Side-chain changes in a minibinder against a HugZ family protein

The target was a HugZ family protein from Ahrensia, possibly a single domain of it.

Target sequence: MPETSETKIIRDTDMDALNLVAKIIMAAKHGALAAFEKNGRFPHISRIQISTSDDGQLITLVSDLAPHTACMREDPHCALLIGETGKGDPLAHPRMSLDVIAAQVNRDSAEFNAIRASHLARHPKAKLYVDFPDFSFFKLAPQKASLNGGFGKAYNLTEEELIAAITSDQD

Starting binder sequence: SEIEEAIEEFAELIKDGNASDEDIRKAYKKLLKAFEESDLSEEEIENFADKFMEKLWDYFEDDDERFFIKQIFKAMIRRVKKKR

Predicted structure:
Amino acid sequence: MPETSETKIIRDTDMDALNLVAKIIMAAKHGALAAFEKNGRFPHISRIQISTSDDGQLITLVSDLAPHTACMREDPHCALLIGETGKGDPLAHPRMSLDVIAAQVNRDSAEFNAIRASHLARHPKAKLYVDFPDFSFFKLAPQKASLNGGFGKAYNLTEEELIAAITSDQD
Amino acid sequence: SEIEEAIEEFAELIKDGNASDEDIRKAYKKLLKAFEESDLSEEEIENFADKFMEKLWDYFEDDDERFFIKQIFKAMIRRVKKKR
């Protein structure tokens, strides 16, 4: 009984945690996506580009040639790890694991141009291929997250807290 | 050629840090039209993809990225041809 309490010490979410989440998201240009493969025994993990939308969603731009795109279309339940490594021990640096639901953005939708503009602001090199027919935007809708703030600081974040953090720091 | 001119125009705008999104999209549509109006063999597609990557060589950081983007460019040409 006492021994199991040592594996996770979850703190109540406070302003420091929310600020850290916002900082991680604003600095994140890439993340590690884990997706289900229907006929496989192992999850598929890949690096993806990350940007944000005005309505507090995470955004990625993916190619039809990449296996993770097919994975997301077949089963939209994914996990996403974001957080920059830095000097020293990588496991001491803040990072966040999110549960997300993937949904393709229709090119004809009203939101497409805003998502495209926001993604290009963070990823200007994508202007090369963003309009290629083999590329699609997906929303990665946050459901919840585990924030590791480093040095034993762990938090659980709700959908509402994640959406607020994504949208809260716009100048 | 018309295709080569369209590749050059698109690549130059991509490399220009101050090019407007509108101009880039216009150049892309011109490139698509040039490919759509052409009946290209696989060898010709490979050669145009090589020319595209030559114009953008320094735009990319490593050879894996160059290879991936080259495959994407060829896929775009094939998709436009099938539309005919």
């Amino acid at each position: 009984m006492p021994e199991t309490s040592e594996t996770k010490i979850i703190r109540d979410t406070d302003m420091d945690a929310l600020n850290l989440v916002a900082k991680i998201i604003m600095a994140a240009k890439h993340g590690a996506l884990a997706a289900f493969e229907k006929n496989g025994r192992f999850p598929h993990i890949s690096r993806i580009q990350i940007s944000t939308s005005d309505d507090g969603q995470l955004i990625t731009l993916v190619s039809d040639l990449a296996p993770h795109t097919a994975c997301m279309r077949e089963d939209p339940h994914c996990a996403l790890l974001i957080g920059e490594t830095g000097k020293g021990d990588p496991l001491a640096h803040p990072r966040m694991s999110l549960d997300v639901i993937a949904a393709q953005v229709n090119r004809d939708s009203a939101e497409f141009n805003a998502i495209r503009a926001s993604h290009l602001a963070r990823h200007p090199k994508a202007k090369l291929y963003v309009d290629f027919p083999d590329f699609s935007f997906f929303k990665l809708a946050p459901q919840k997250a585990s924030l590791n703030g480093g040095f034993g600081k762990a938090y659980n974040l709700t959908e509402e807290e994640l959406i607020a953090a994504i949208t809260s720091d716009q100048d | 050629s018309e295709i080569e001119e369209a590749i050059e125009e698109f690549a130059e705008l991509i490399k220009d840090g101050n090019a407007s999104d509108e101009d880039i999209r216009k150049a892309y549509k011109k490139l698509l039209k040039a490919f759509e109006e052409s009946d290209l063999s696989e060898e010709e597609i490979e050669n145009f993809a090589d020319k595209f990557m030559e114009k953008l060589w320094d735009y990319f950081e490593d050879d894996d990225e160059r290879f991936f983007i080259k495959q994407i460019f060829k896929a775009m040409i094939r998709r436009v041809k099938k539309k005919r």

All structures and binding outcomes described here were computed, and none was measured.

1. The first variant carried E5->R in helix 1 of the binder, where the glutamate had no lasting contact with the target. Predicted binding was stronger, and the variant became the current lead. R5 did not engage the target either, although binder I72 gained packing against target Y129. The contacts offered no direct explanation for the gain.

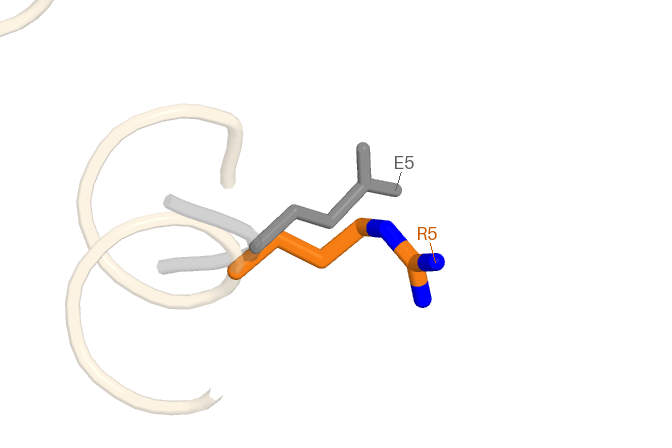
E5->R, with the old side chain in gray and the new one in orange; target residues, blue in the close-ups, are too distant to appear here. Here and below, any dashes link polar atoms that lie close in one sampled model; the description keeps to bonds found in a majority of the models.

2. D21->E lengthened an acidic side chain in helix 2 that formed a salt bridge with target R116. The variant had weaker predicted binding than the current lead. E21 kept the bridge, but the backbone of binder I14 lost its hydrogen bond to target K127. Accommodating the extra methylene may have shifted the binder against the target.

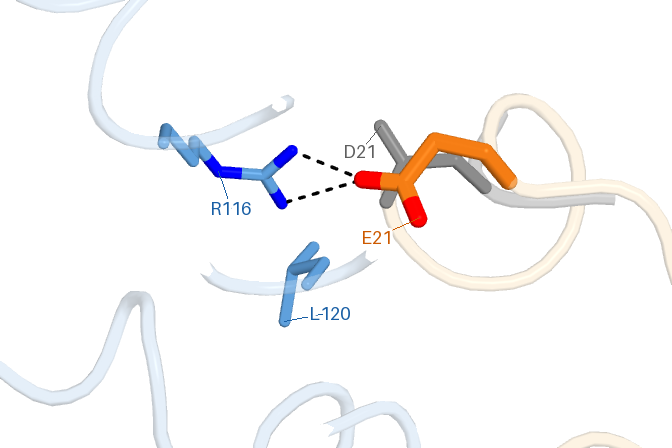
D21->E, shown with target R116 and L120.

3. D21->Y replaced the same aspartate, the partner of target R116, with an aromatic residue. Predicted binding weakened. Y21 lay against target L120 and K127 and hydrogen-bonded to the L120 backbone, while binder R25 gained a hydrogen bond to target N113. These additions apparently did not repay the loss of the salt bridge.

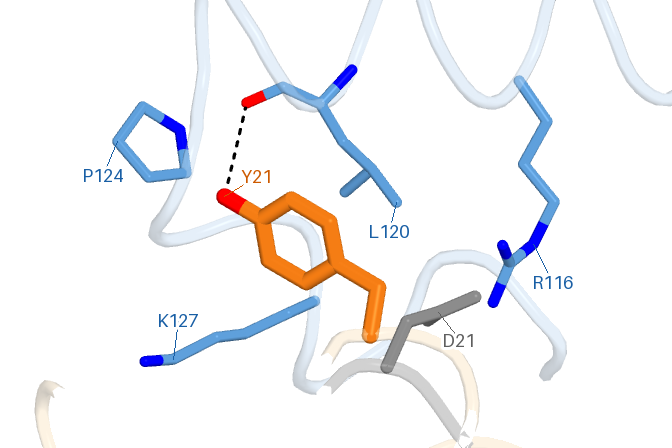
D21->Y among target R116, L120, P124 and K127.

4. With D21->Q, a neutral amide took the place of the carboxylate facing target R116. The result was weaker predicted binding. Q21 rested on target L120 with no salt bridge, and binder I72 lost contact with target F132. Polarity alone seemed an inadequate substitute for the negative charge.

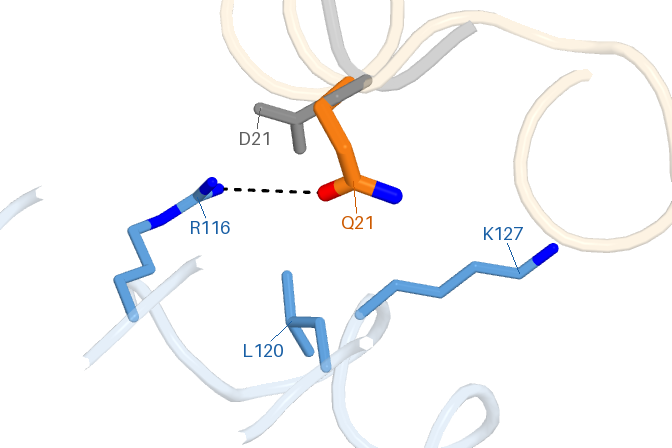
D21->Q beside target R116, L120 and K127.

5. Q71->E introduced a charge in helix 4, at a residue that only grazed target L65. Predicted binding was essentially unchanged, and the current lead was retained. E71 remained just as marginal to the interface, which probably explained the tolerance.

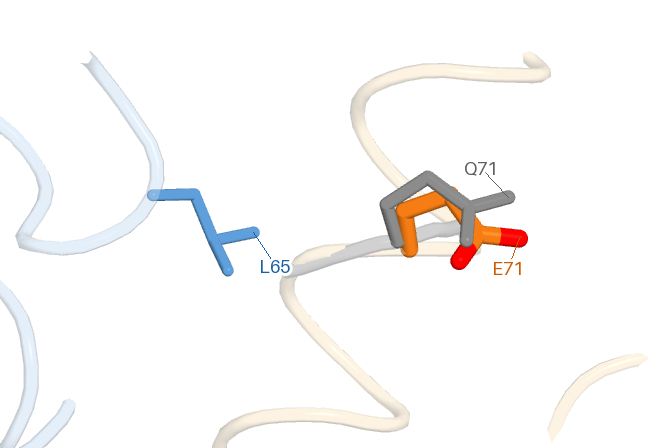
Q71->E near target L65.

6. I14->Q altered a helix 1 residue that packed against target K127 and L128 and hydrogen-bonded to K127 through its own backbone. Binding was predicted to be weaker. Q14 still touched L128 and formed a hydrogen bond to its backbone, and the backbone of binder Y59 gained one to target K125, but both contacts with K127 disappeared. The branched hydrocarbon of isoleucine probably fitted the leucine and the aliphatic stem of the lysine better than an amide did.

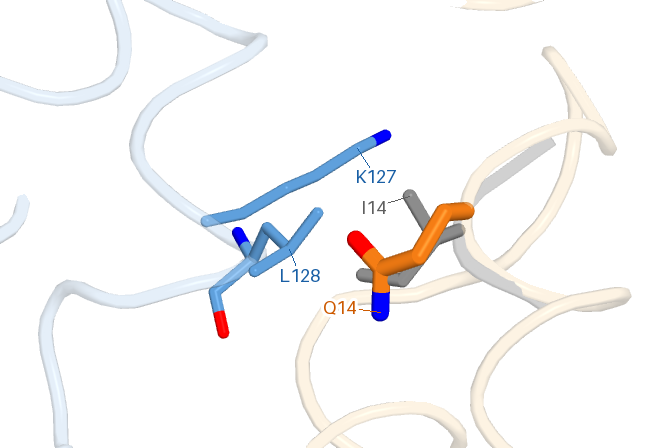
I14->Q with target K127 and L128.

7. This variant combined D21->E, at the salt bridge to target R116, with A75->S in helix 4, where the alanine rested on target L65. Predicted binding was much weaker. E21 preserved the bridge, but S75 made no persistent contact; binder I72 also left target Y129, while binder L56 reached target L128. Because D21->E alone had cost less, a hydroxyl beside the nonpolar L65 probably added to the penalty, although the serine was not tested separately.

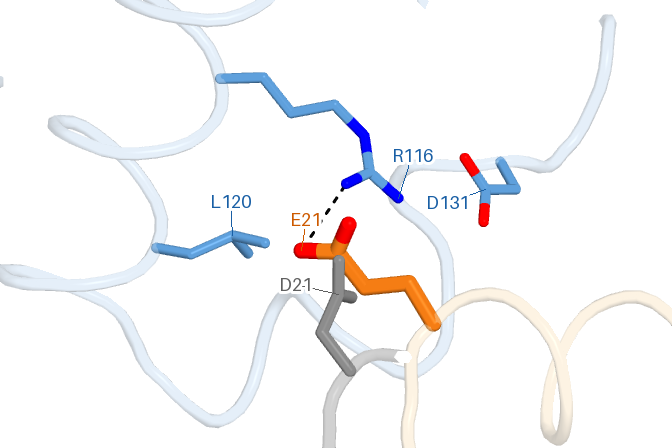
D21->E in the double variant, with target R116, L120 and D131.

8. F10->I removed an aromatic ring in helix 1 that lay against target F132. A large weakening of predicted binding followed. I10 had no stable contact with the target, and the surroundings rearranged. Binder R25 exchanged its salt bridge with target D131 for a hydrogen bond to N113, and binder Y28 and I72 lost packing on target D131 and Y129, respectively. New contacts from binder Y28 to the target L128 backbone and from binder L32 to target P133 did not compensate. Isoleucine was hydrophobic but probably too short to stand in for the ring.

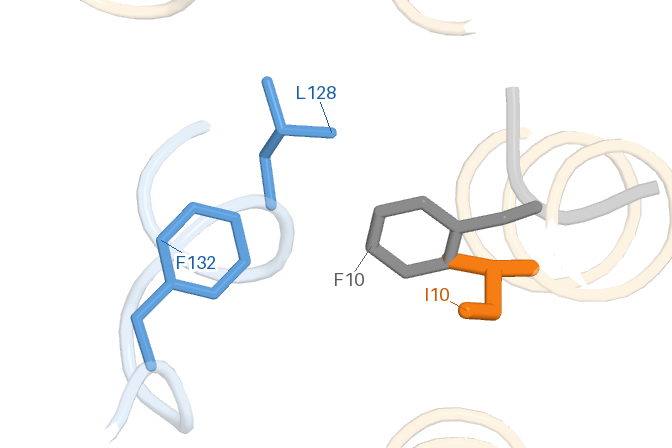
F10->I facing target L128 and F132.

9. Y28->W in helix 2 and M76->Y in helix 4 enlarged two residues that both touched target F132, the tyrosine also contacting target D131 and the methionine target P133. Predicted binding was far weaker. The binder could not be placed reliably on the target, so no new contacts could be assigned. Crowding around F132 was a plausible cause, but neither change could be singled out.

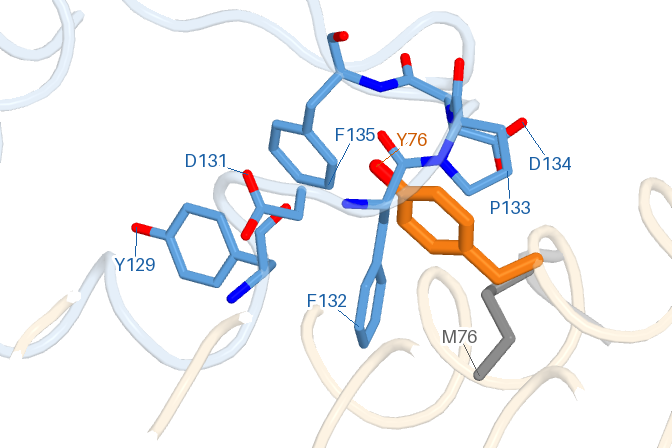
M76->Y, with the variant superimposed on the current lead's pose, beside target Y129, D131, F132, P133, D134 and F135.

10. A75->G and R79->F were made together in helix 4. A75 touched target L65, whereas R79 formed salt bridges with target D64 and D134, hydrogen-bonded to the P133 backbone and packed against P133 and D134. Predicted binding stayed about level, and neither change was adopted. F79 kept only the packing, G75 merely brushed target D134, and binder M76 lost contact with target P133. Either the lost interactions mattered little, or the ring made up for them.

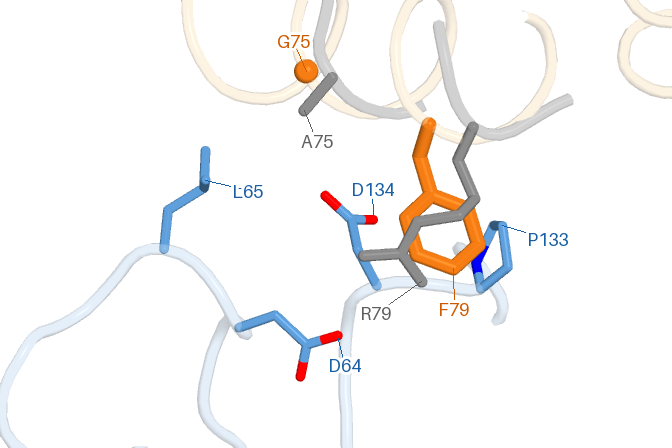
R79->F and A75->G with target D64, L65, P133 and D134.

11. D21->K reversed the charge of the helix 2 residue paired with target R116. This variant was predicted to bind much more weakly, and it yielded no trustworthy bound arrangement. Repulsion between lysine and arginine was the likely cause. Together with the glutamate, tyrosine and glutamine variants, it suggested that the position needed both a negative charge and a short reach.

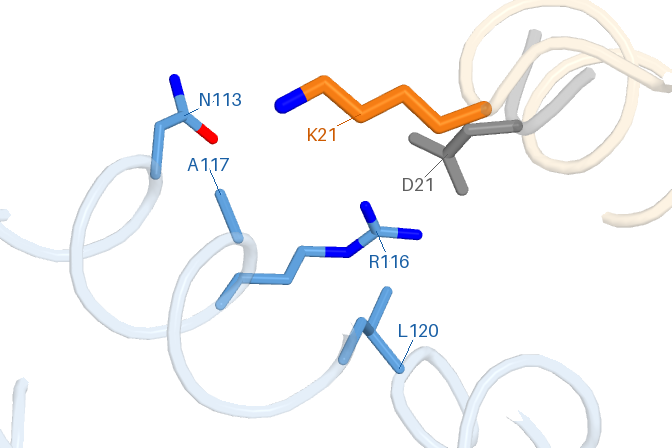
D21->K with target N113, R116, A117 and L120.

12. R79->M removed the charge from the helix 4 residue that bridged to target D64 and D134 and hydrogen-bonded to the P133 backbone. There was no appreciable difference in predicted binding, so the current lead stood. M79 retained the packing on P133 and D134, while binder I72 lost contact with target F132. The arginine's polar interactions appeared to contribute little overall, as is common where water competes for the same groups.

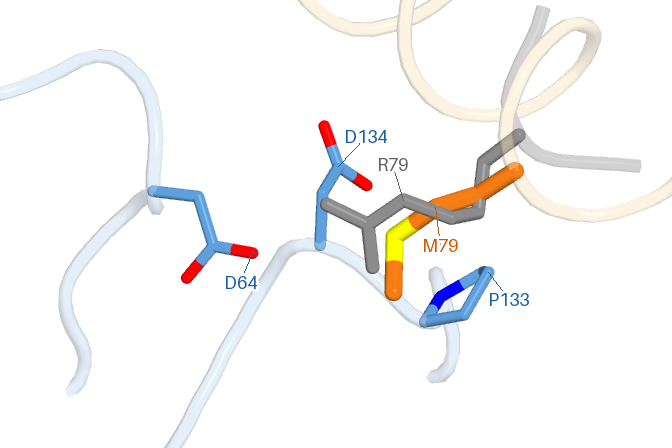
R79->M beside target D64, P133 and D134.

13. A75->G, which deleted the methyl group touching target L65, was paired with K83->N near the end of helix 4, where the lysine had no regular partner on the target. Predicted binding came out weaker. Neither new residue held a contact, and binder I72 separated from target Y129. Lost packing or the low helix propensity of glycine may have been responsible, although an effect of the asparagine could not be excluded.

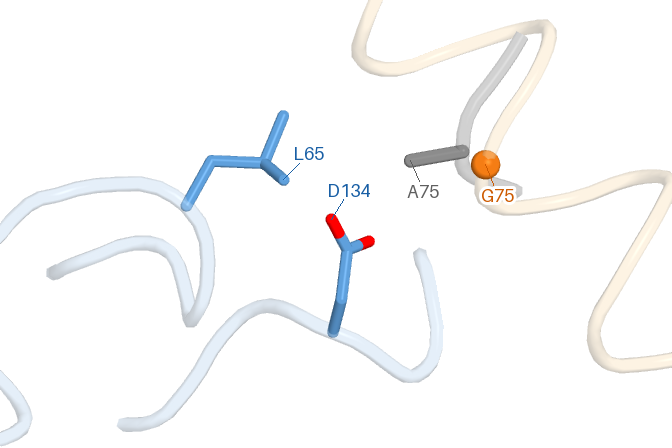
A75->G with target L65 and D134.

14. F10->Y added a hydroxyl to the ring on target F132, and R25->Q neutralized a helix 2 arginine that formed a salt bridge with target D131 while lying against the like-charged target R116. The pair weakened predicted binding. Y10 hydrogen-bonded to the target L128 backbone instead of packing on F132, Q25 only skimmed R116 and D131, and binder I72 lost target Y129. Any relief of repulsion was apparently outweighed by the lost packing, the lost bridge or both.

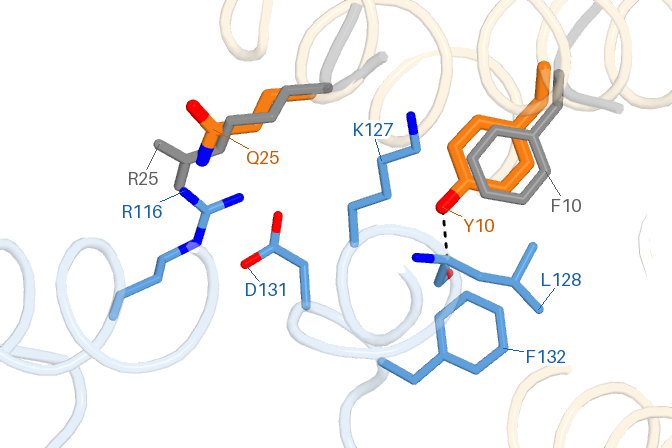
R25->Q and F10->Y with target R116, K127, L128, D131 and F132.

15. I72->H put a polar ring in helix 4, where isoleucine contacted the target aromatics Y129, F132 and F135. Predicted binding roughly matched that of the current lead, which was kept. H72 hydrogen-bonded to target S63 and D134 and packed against S63, L65, F132 and F135. Binder L56 gained target L128, but binder F10, I24 and A75 lost target F132, K127 and L65, respectively. The gains and losses seemed to cancel.

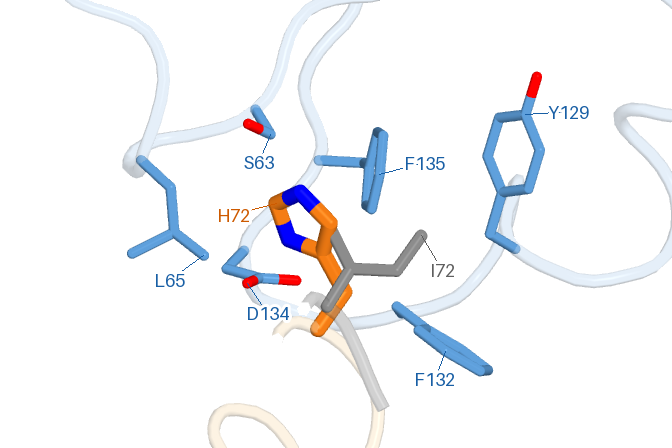
I72->H among target S63, L65, Y129, F132, D134 and F135.

16. L13->A shortened a helix 1 residue with no sustained target contact, and R79->F replaced the arginine that engaged target D64, P133 and D134. Predicted binding strengthened, and this variant, still carrying E5->R, became the current lead. A13 stayed out of contact, while F79 lay on P133 and D134 without the former polar bonds. Aromatic rings often pack well on proline, but the contacts did not establish the source of the gain. Neither change was tested alone, so the credit belonged to the pair.

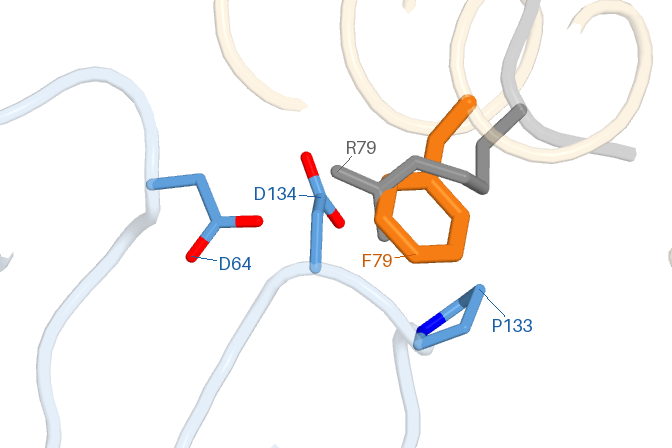
R79->F with target D64, P133 and D134.

17. I72->V trimmed one carbon from the side chain that met target Y129, F132 and F135. Relative to the current lead, predicted binding was weaker. V72 kept both phenylalanines but no longer reached Y129; binder F79 also lost target D134, while binder Y59 gained packing on target K125. Since the larger histidine had been tolerated, valine was probably too small to fill the site or to form compensating contacts.

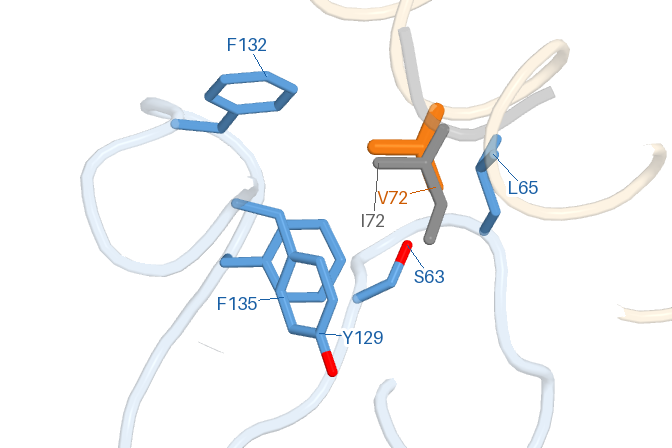
I72->V with target S63, L65, Y129, F132 and F135.

18. M76->E placed a carboxylate in helix 4, where methionine covered target F132 and P133. Predicted binding weakened sharply. E76 still touched F132 but lost P133 and sat near the negatively charged target D134. Binder Y28 lost its hydrogen bond and packing with target D131, and binder A75 left target L65, although binder D21, R25 and Y28 picked up other packing. Charge repulsion and the cost of desolvating an acid on a nonpolar surface were the likely reasons.

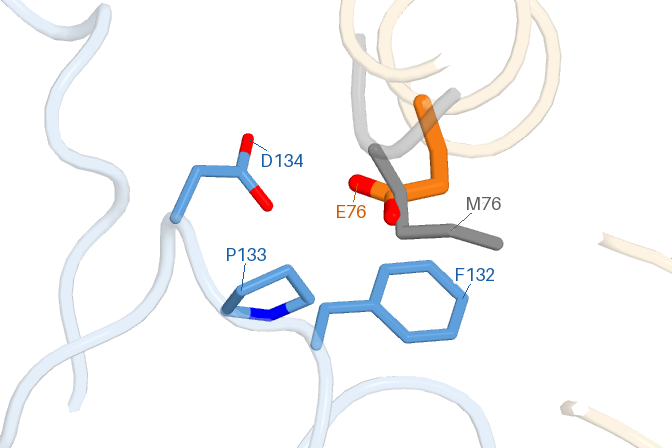
M76->E beside target F132, P133 and D134.

The best design overall was variant 16, which carried E5->R, L13->A and R79->F. Its predicted binding was much stronger than that of the starting binder, and its interface was modelled with confidence.

Final binder sequence: SEIERAIEEFAEAIKDGNASDEDIRKAYKKLLKAFEESDLSEEEIENFADKFMEKLWDYFEDDDERFFIKQIFKAMIRFVKKKR

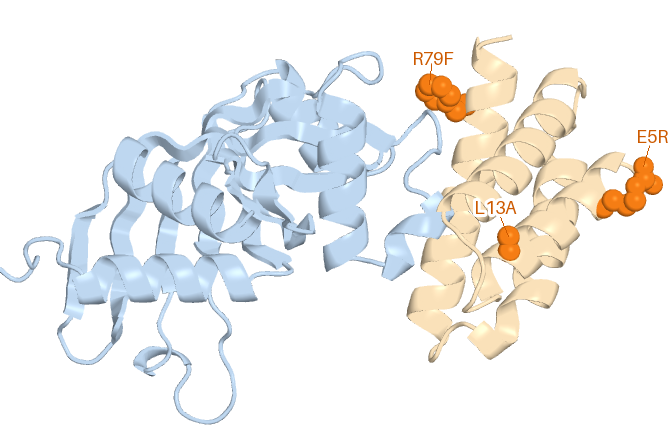
The final complex, with the target in pale blue, the binder in pale orange and the side chains from E5->R, L13->A and R79->F as orange spheres.

Taken together, the predictions favored a binder that covered the nonpolar target patch of L128, Y129, F132, P133 and F135 with closely fitted side chains. Binder F10, I14, Y28, I72 and M76 carried this surface, accompanied by F52, I69 and F73, which were not varied. The preferred residues were phenylalanine at position 10, a branched hydrophobe at 14, methionine rather than an acid at 76, and isoleucine at 72, where histidine was also tolerated. Alanine appeared to suit position 75, against target L65.

Among the charged contacts, the predictions favored aspartate at binder position 21, opposite target R116, over every alternative tried. The bridge from binder R25 to target D131 may also have helped, whereas those from position 79 were dispensable, with methionine or phenylalanine packing on target P133 and D134 instead. Both improvements included a change outside the contact surface, at binder position 5 or 13, for reasons the contacts left unexplained. The predictions disfavored shrinking residue 10 or 72, placing an amide at 14, enlarging 28 and 76 together, and introducing a like charge at 21 or 76, opposite target R116 or D134.